Engineer: The target is an SsgA family sporulation/cell division regulator from Nocardiopsis.

Target sequence: MVQNTPAQPITHHIVGMLIGPPDTLVTLALSYDAADPYTASLVFPATEGHPDGVVWDIDRGTLAQGLTRPAGDGDVRVAPHTRHGRNPRASRGIALDFFGPGQFARMVLNQTDLTRFLADTYEAVPSGTEPTRLDVDDTIARLLGAA

Starting minibinder: MIKFETKYGEVEIDRSDDGDDYILRVKYKGQWYQVPKTIADLLYDVDIDTWSVEELKRNFENIIPHLIPIN

The two are predicted to dock like this:
Amino acid sequence: MVQNTPAQPITHHIVGMLIGPPDTLVTLALSYDAADPYTASLVFPATEGHPDGVVWDIDRGTLAQGLTRPAGDGDVRVAPHTRHGRNPRASRGIALDFFGPGQFARMVLNQTDLTRFLADTYEAVPSGTEPTRLDVDDTIARLLGAA
Amino acid sequence: MIKFETKYGEVEIDRSDDGDDYILRVKYKGQWYQVPKTIADLLYDVDIDTWSVEELKRNFENIIPHLIPIN
């Protein structure tokens, strides 16, 4: 049995820091669509160099694990970000490292923003229930049509 | 205390760590504003004391439209 998911993705608009030099505040959206239940996305607005915007995909589980300890694979690493002289009660930054072809980028996001976003995604699609969200009926119909 | 020029004029930054919370305030055109907490926390984590004047100008120019007036 396939459970239908809401048509609208979960979207949280946040501010993050692209680590330089120079360090740069960036507005972005965190997005999660239950139809692609393993993936969370960072959606960056259009810029001079990227007029259509940029989307970076990351495994939801990796993002969640990275809030407390290093997680990831060869393309993406998520880990707590620590800088010297820190107020221990302030929200902790989370570093997201992206390794693209010939490129490296680091974003620092607010742990509270990530926790709120992930909490919403796990409320909609609990951990371990991701396979129930795949469009199995559409896949079966396509196979039966022998196209 | 950090002061610098932006396209909006001179900006002054004041920071408060009262043991429970980190508060970042910006003086702009003679009035104090508060930086939203989620942004202030990012600036704390990256330690803006290490920023160049260019980094201060660019990032605080991006913040000014989001400032919360202090009454």

Every structure and change in binding discussed here is computed, not measured.

Does D47E make the binder–target association less stable?

Analyst: No, predicted stability is about the same. Asp47, in the binder's second helix, rests against the target's Arg86. The longer glutamate keeps the charge but finds no steady partner, while binder Asp20 picks up target Arg89. The starting design remains the incumbent.

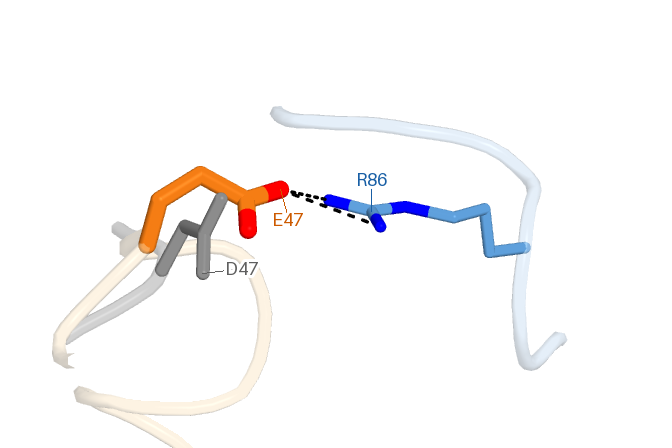
D47E beside target Arg86, with the old side chain in gray, the new one in orange and target residues in blue. The close-ups each come from a single predicted structure, whose polar contacts are dashed; only those that persist from model to model count as bonds in the text.

Engineer: Tighter or looser binding after D17Y+S52P?

Analyst: Neither, really, in the prediction. Asp17, on the binder's second strand, hydrogen-bonds to target Asn87, and tyrosine gives that up. Binder loop position 52 has no lasting target contact as serine or proline. The hydrogen bond looks dispensable here, and neither substitution is kept.

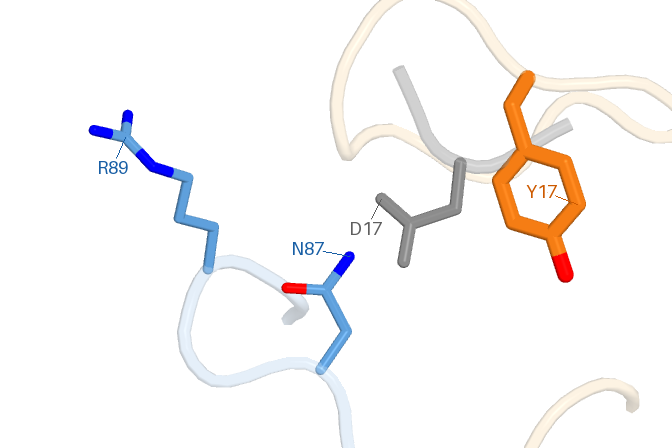
D17Y with target Asn87 and Arg89.

Engineer: True or false: the I39V mutant binds less tightly than the incumbent.

Analyst: False; predicted binding is roughly equal. Ile39, in the binder's first helix, lies against target Val15. Valine is one carbon shorter but still reaches it, and binder His66 gains contact with target Thr27. Either branched hydrophobic residue seems to serve, so Ile39 stays.

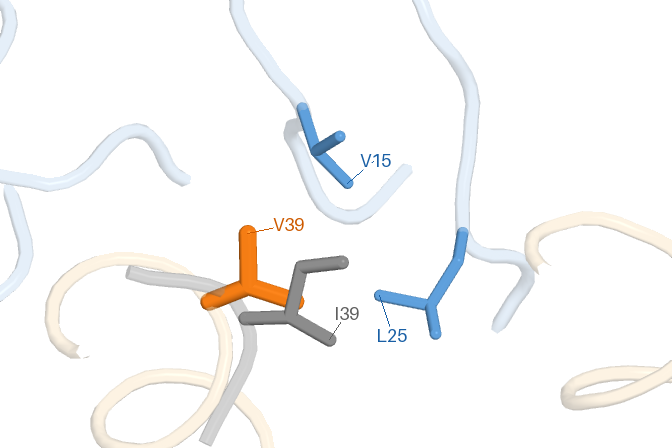
I39V with target Val15 and Leu25.

Engineer: Suppose the binder carries D41Y+Y44F. Gain, loss, or no real change?

Analyst: A predicted loss. In the binder's first helix, Asp41 hydrogen-bonds to target Ser91, whereas tyrosine leans on target Arg92. Binder loop residue Tyr44 contacts the target's Arg86, Asn87 and Ala90 and bonds to the Asn87 backbone; phenylalanine, lacking the hydroxyl, only grazes target Arg83. Both positions lose hydrogen bonds, so either could be responsible, and the pair is dropped.

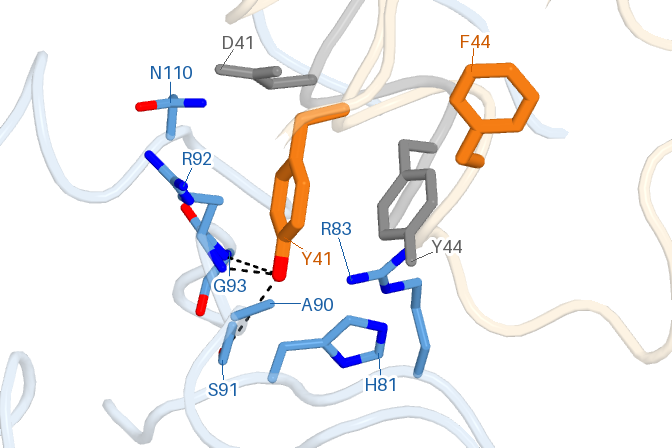
D41Y+Y44F with target Arg83, Ala90, Ser91 and Arg92.

Engineer: What happens to binding in the L43M+N59H mutant?

Analyst: It is predicted to go down. Binder loop position 43 touches target Leu25 as either leucine or methionine. Asn59, in the binder's third helix, hydrogen-bonds to the target backbone at Asp23 and Leu25, and histidine keeps only the Asp23 bond. The ring may suit that backbone less well than an amide, though methionine could share the blame. The incumbent stands.

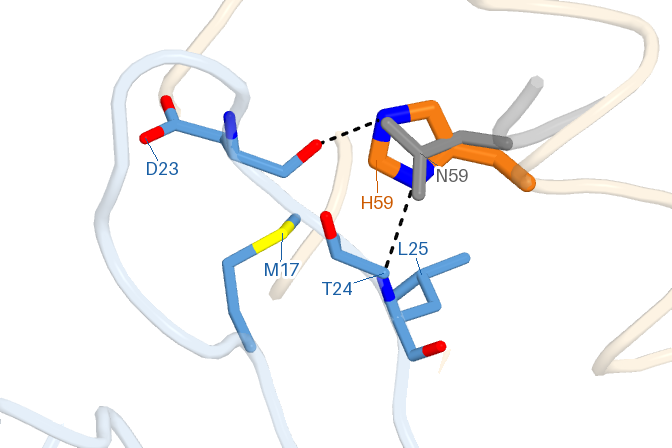
N59H with target Asp23, Thr24 and Leu25.

Engineer: After L43Y, how well does this binder bind?

Analyst: Far less well than before, by the prediction. The binder's Leu43 sits against target Leu25, and with tyrosine there the complex has no reliable modelled arrangement. A large ring with a polar tip may not fit this hydrophobic spot, but there are no new contacts to check that against. Leucine stays.

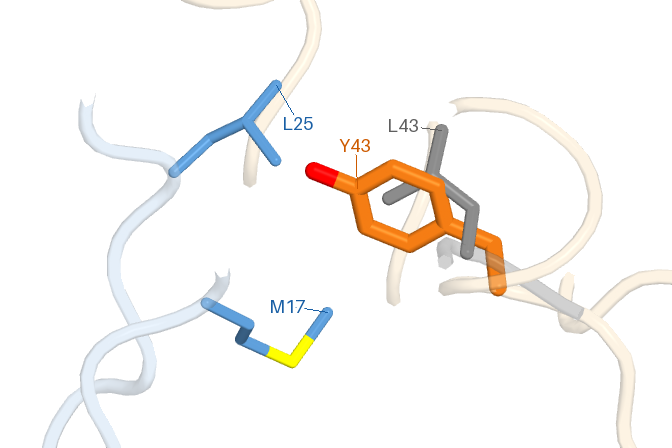
L43Y with target Met17 and Leu25.

Engineer: Does W51A make the association less stable?

Analyst: Yes, much less stable in the prediction. Binder loop residue Trp51 covers the target's Met17 and Asp23 and hydrogen-bonds to Asp23. Alanine offers neither the broad surface nor the ring NH, and the mutant cannot be placed on the target with confidence. Trp51 appears to be an anchor and is retained.

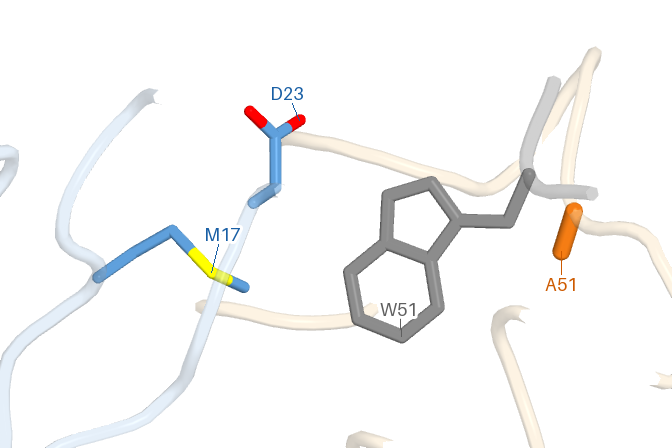
W51A with target Met17 and Asp23.

Engineer: Tighter or looser after Y44D?

Analyst: Tighter, as modelled. The binder's Tyr44 lay along the target's arginine-rich loop with a backbone bond to Asn87. In that loop, aspartate forms a salt bridge with Arg83, touches Gly85 and Asn87, and hydrogen-bonds to the backbone of both Arg86 and Asn87. The binder's Asp20, Tyr22 and Lys37 also gain contacts there. A small carboxylate plausibly suits these positive charges and backbone NH groups better than a ring. This mutant becomes the incumbent.

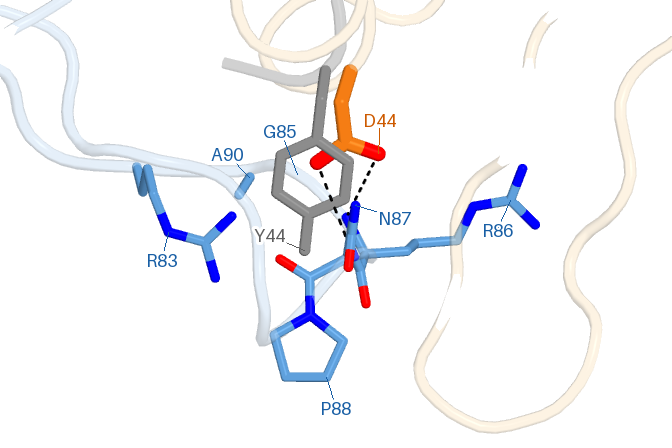
Y44D with target Arg83, Gly85, Arg86 and Asn87.

Engineer: True or false: D20E+L43A binds less tightly than the incumbent.

Analyst: True, it is predicted to bind less tightly. Binder loop residue Asp20 rests on target Arg89, while glutamate only brushes it and target Asn87. Alanine at 43 loses hold of target Leu25. Binder Asp47 gains a salt bridge to target Arg86, apparently too little compensation. The two substitutions cannot be judged separately, and neither is kept.

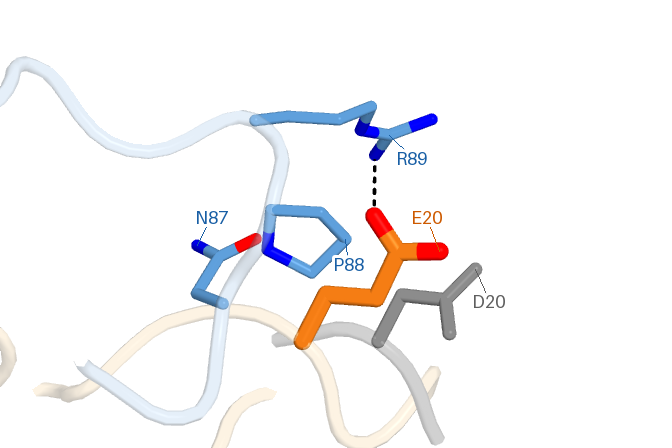
D20E with target Asn87, Pro88 and Arg89.

Engineer: Suppose we put in D41W+I63W. Gain, loss, or no real change?

Analyst: A large predicted loss. The binder's Asp41 touches target Ala90 and hydrogen-bonds to target Ser91, while Ile63, in its third helix, meets target Leu25. With both tryptophans, no trustworthy complex emerges. Crowding at either site is a reasonable guess, and the incumbent is unchanged.

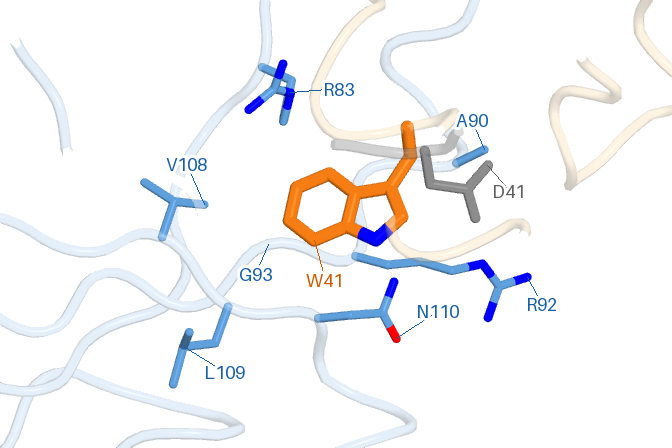
D41W with target Arg83, Ala90, Arg92 and Asn110.

Engineer: What happens to binding with D47E+N62V?

Analyst: It is predicted to go up. The binder's Asp47 has no steady partner in the incumbent, and glutamate now forms a salt bridge with target Arg86. In the binder's third helix, Asn62 trades a hydrogen bond to the target's Leu25 backbone for valine's hydrophobic contact with target Val15 and Leu25. Meanwhile binder Asp45 takes over the bridge to target Arg83 from Asp44. D47E alone made little difference, which hints at valine, but that was before Y44D, so the credit stays with the pair. Both enter the new incumbent.

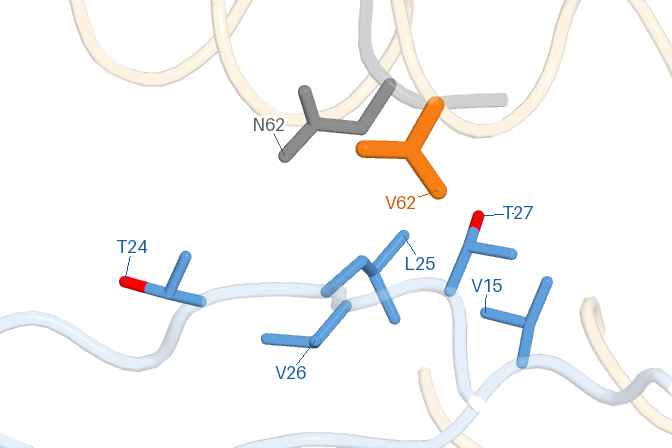
N62V with target Val15 and Leu25.

Engineer: After V62I, how well does it bind?

Analyst: About as well as before, in the prediction. Isoleucine keeps valine's contacts with target Val15 and Leu25 and also reaches target Thr27, while binder Asp44 loses a backbone hydrogen bond to target Arg86. Valine seems to cover the patch adequately, and it stays.

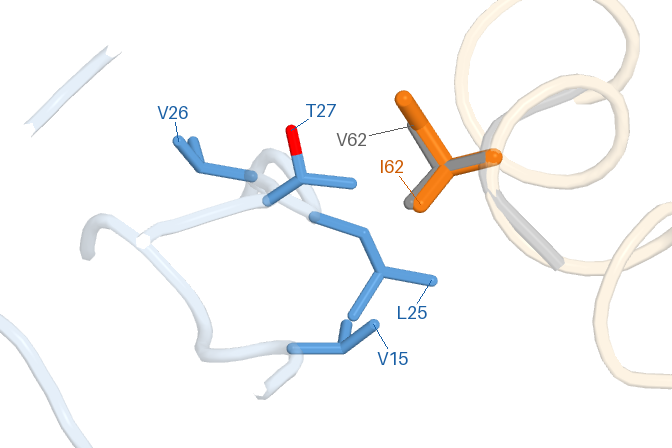
V62I with target Val15, Leu25 and Thr27.

Engineer: Does L42F+I63V make the association less stable?

Analyst: Yes, it is predicted to be less stable. Leu42, in the binder's first helix, nestles against the target's Gly16, Val108, Leu109 and Asn110. Phenylalanine adds the target's Met17, Leu25 and Arg83, but binder Thr38 loses target Thr112 and Asp113, and the shorter Val63 scarcely reaches target Leu25. The ring may push its helix outward, or the shortening at 63 may be the cost. The pair is set aside.

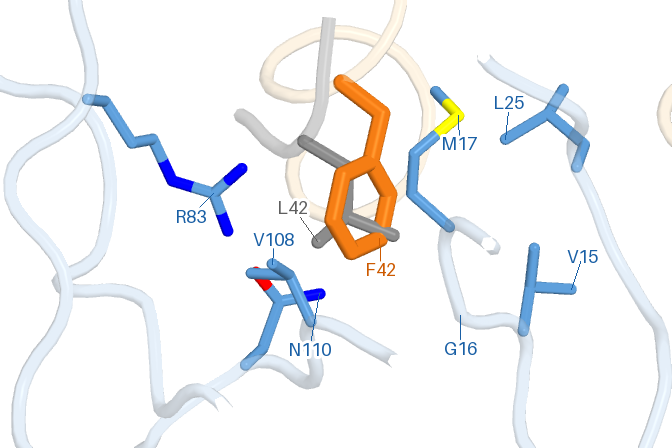
L42F with target Gly16, Met17, Leu25, Arg83, Val108 and Asn110.

Engineer: Tighter or looser after E47T?

Analyst: Tighter, according to the prediction. The binder's Glu47 gives up its salt bridge with target Arg86, threonine hydrogen-bonds to target Arg83, and the binder shifts. Its Asp41 now bonds to target Asn110 and its Trp51 to the target's Asp23 backbone. Binder Arg15 escapes the like charge of target Arg86, although binder Lys37 approaches target Arg92. The gain may come from this reseating as much as from threonine's own bond. This is the new incumbent.

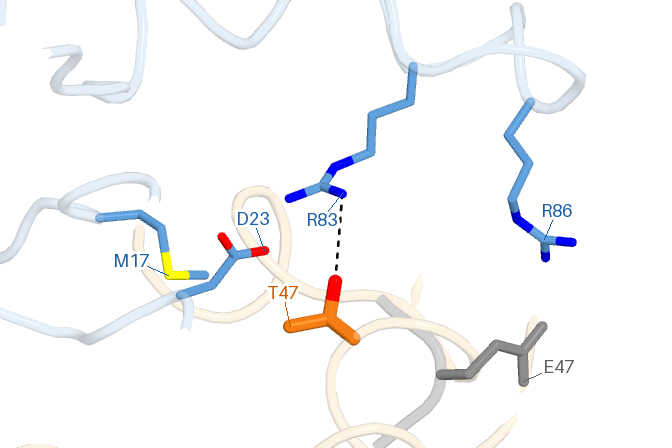
E47T with target Arg83 and Arg86.

Engineer: True or false: Y28F+V62N binds less tightly than the incumbent.

Analyst: True, and the predicted drop is large. Position 28, on the binder's third strand, has no steady target contact with either ring. Asn62 regains its bond to the target's Leu25 backbone but loses valine's hydrophobic contact with target Val15 and Leu25. That fits a preference for a nonpolar residue at 62, though Y28F could matter within the binder's fold. Neither is carried forward.

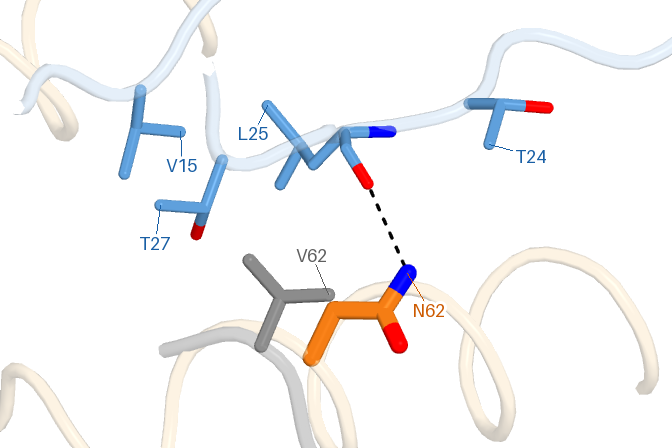
V62N with target Val15, Thr24 and Leu25.

Engineer: Suppose the binder has D21F+Y22L. Gain, loss, or no real change?

Analyst: A large loss is predicted. Binder loop residue Asp21 forms a salt bridge with target Arg92, which phenylalanine can only lean against. Tyr22, on the binder's third strand, lies against target Arg89, and leucine loses that contact. The binder moves, breaking the Asp41 and Trp51 bonds gained with E47T. Losing the charge, the ring or both probably loosens its grip on these arginines. The incumbent holds.

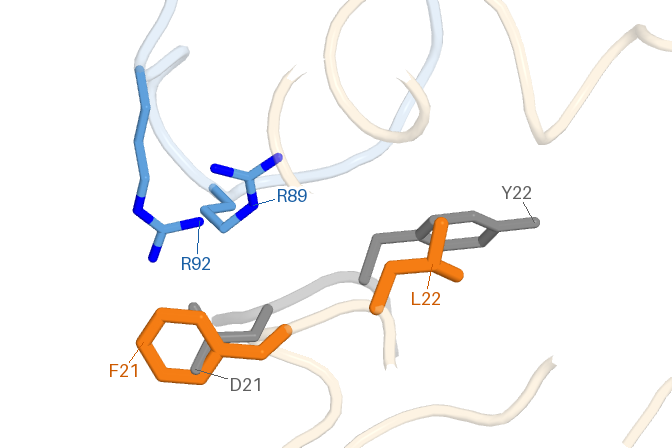
D21F+Y22L with target Arg89 and Arg92.

Engineer: What happens to binding in the Y22W mutant?

Analyst: It goes down in the prediction. Tryptophan makes only glancing contact with target Arg89, where tyrosine sat steadily, and binder Asp41 loses its bond to target Asn110. Aromatic rings often pair well with arginine, but shape seems to matter here too. Tyr22 stays.

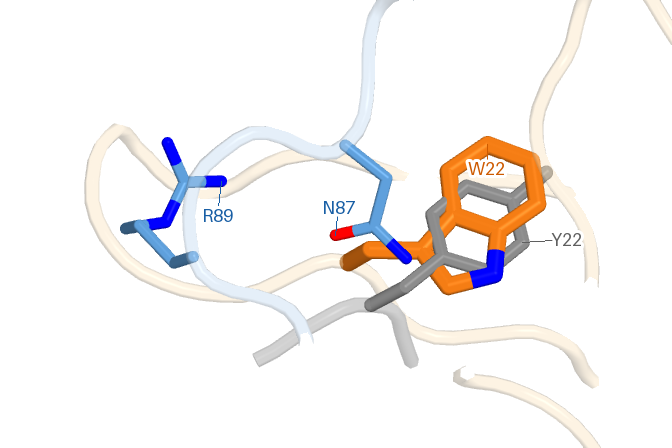
Y22W with target Asn87 and Arg89.

Engineer: After D17L+I39F, how well does it bind?

Analyst: Less well than before, as modelled. The binder's Asp17 has a salt bridge to target Arg89 in this incumbent; leucine instead touches target Arg86 and Asn87, and binder Asp20 takes over the bridge. Phe39 still meets target Val15, but neighbouring Thr38 rearranges its contacts and Asp41 loses target Asn110. The ring may disturb the binder's first helix, though the contacts do not settle the cause. Both are dropped.

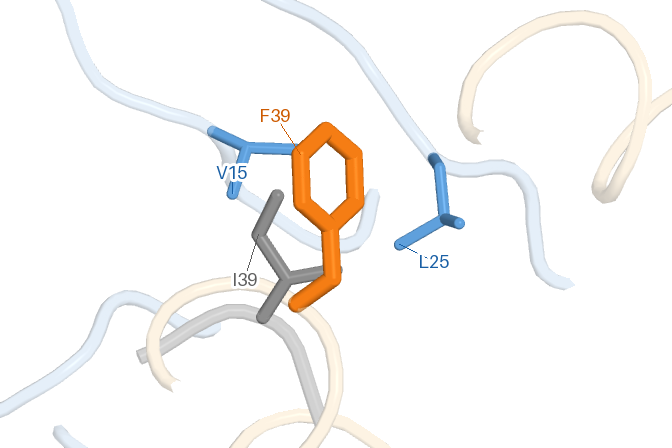
I39F with target Val15 and Leu25.

Engineer: Does I63Y make the association less stable?

Analyst: Yes, far less stable by the prediction. Tyrosine touches target Leu25 as isoleucine did, but the binder shifts, and its Asp41 and Trp51 lose their bonds to target Asn110 and the Asp23 backbone. The ring probably needs more room than this spot offers, consistent with the earlier mutant containing I63W. Ile63 stays.

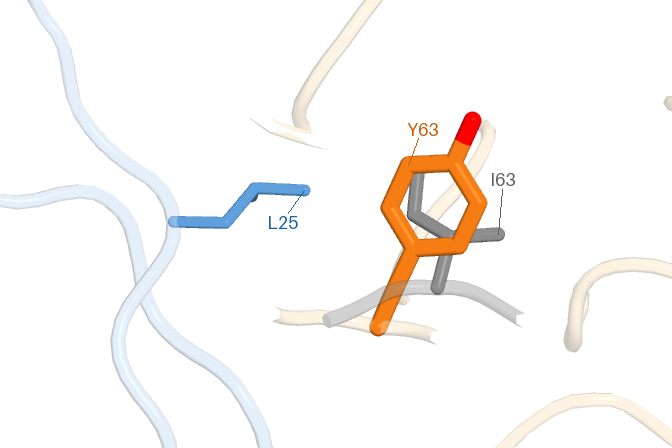
I63Y with target Leu25.

Engineer: Which design comes out best overall?

Analyst: The incumbent carrying Y44D+D47T+N62V relative to the start, with position 47 reached by way of glutamate. It is predicted to bind far better than the starting design, and its interface is modelled with confidence.

Final sequence: MIKFETKYGEVEIDRSDDGDDYILRVKYKGQWYQVPKTIADLLDDVTIDTWSVEELKRNFEVIIPHLIPIN

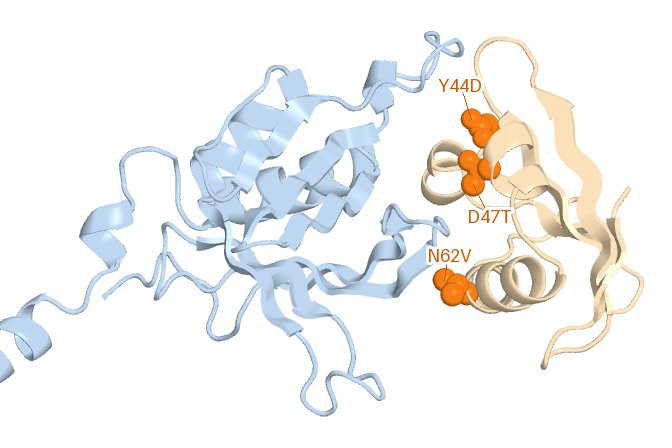
The final complex, with the target in pale blue, the binder in pale orange and side chains that differ from the start as orange spheres.

Engineer: What does this target want from a binder?

Analyst: The predictions favor modest hydrophobic side chains on the target's strands around Val15, Leu25 and Val108: isoleucine or valine at binder positions 39 and 62, leucine at 42 and 43, and isoleucine at 63. Beside that patch, they favor binder Trp51 and Asn59 hydrogen-bonding to the target's backbone at Asp23 and Leu25.

Toward the target's arginines they favor mostly small acidic or polar binder residues: Asp44 and Thr47 for Arg83, Asp21 and Asp41 for Arg92, and Asp17 with the ring of Tyr22 for Arg89. Of these, positions 22, 44 and 47 have support from single substitutions.

They disfavor tyrosine at binder position 43 or 63, tryptophan at 22 and alanine at 51. Less certainly, because the evidence comes from paired substitutions, they argue against rings at 21, 39, 41 and 42, histidine at 59 and asparagine at 62.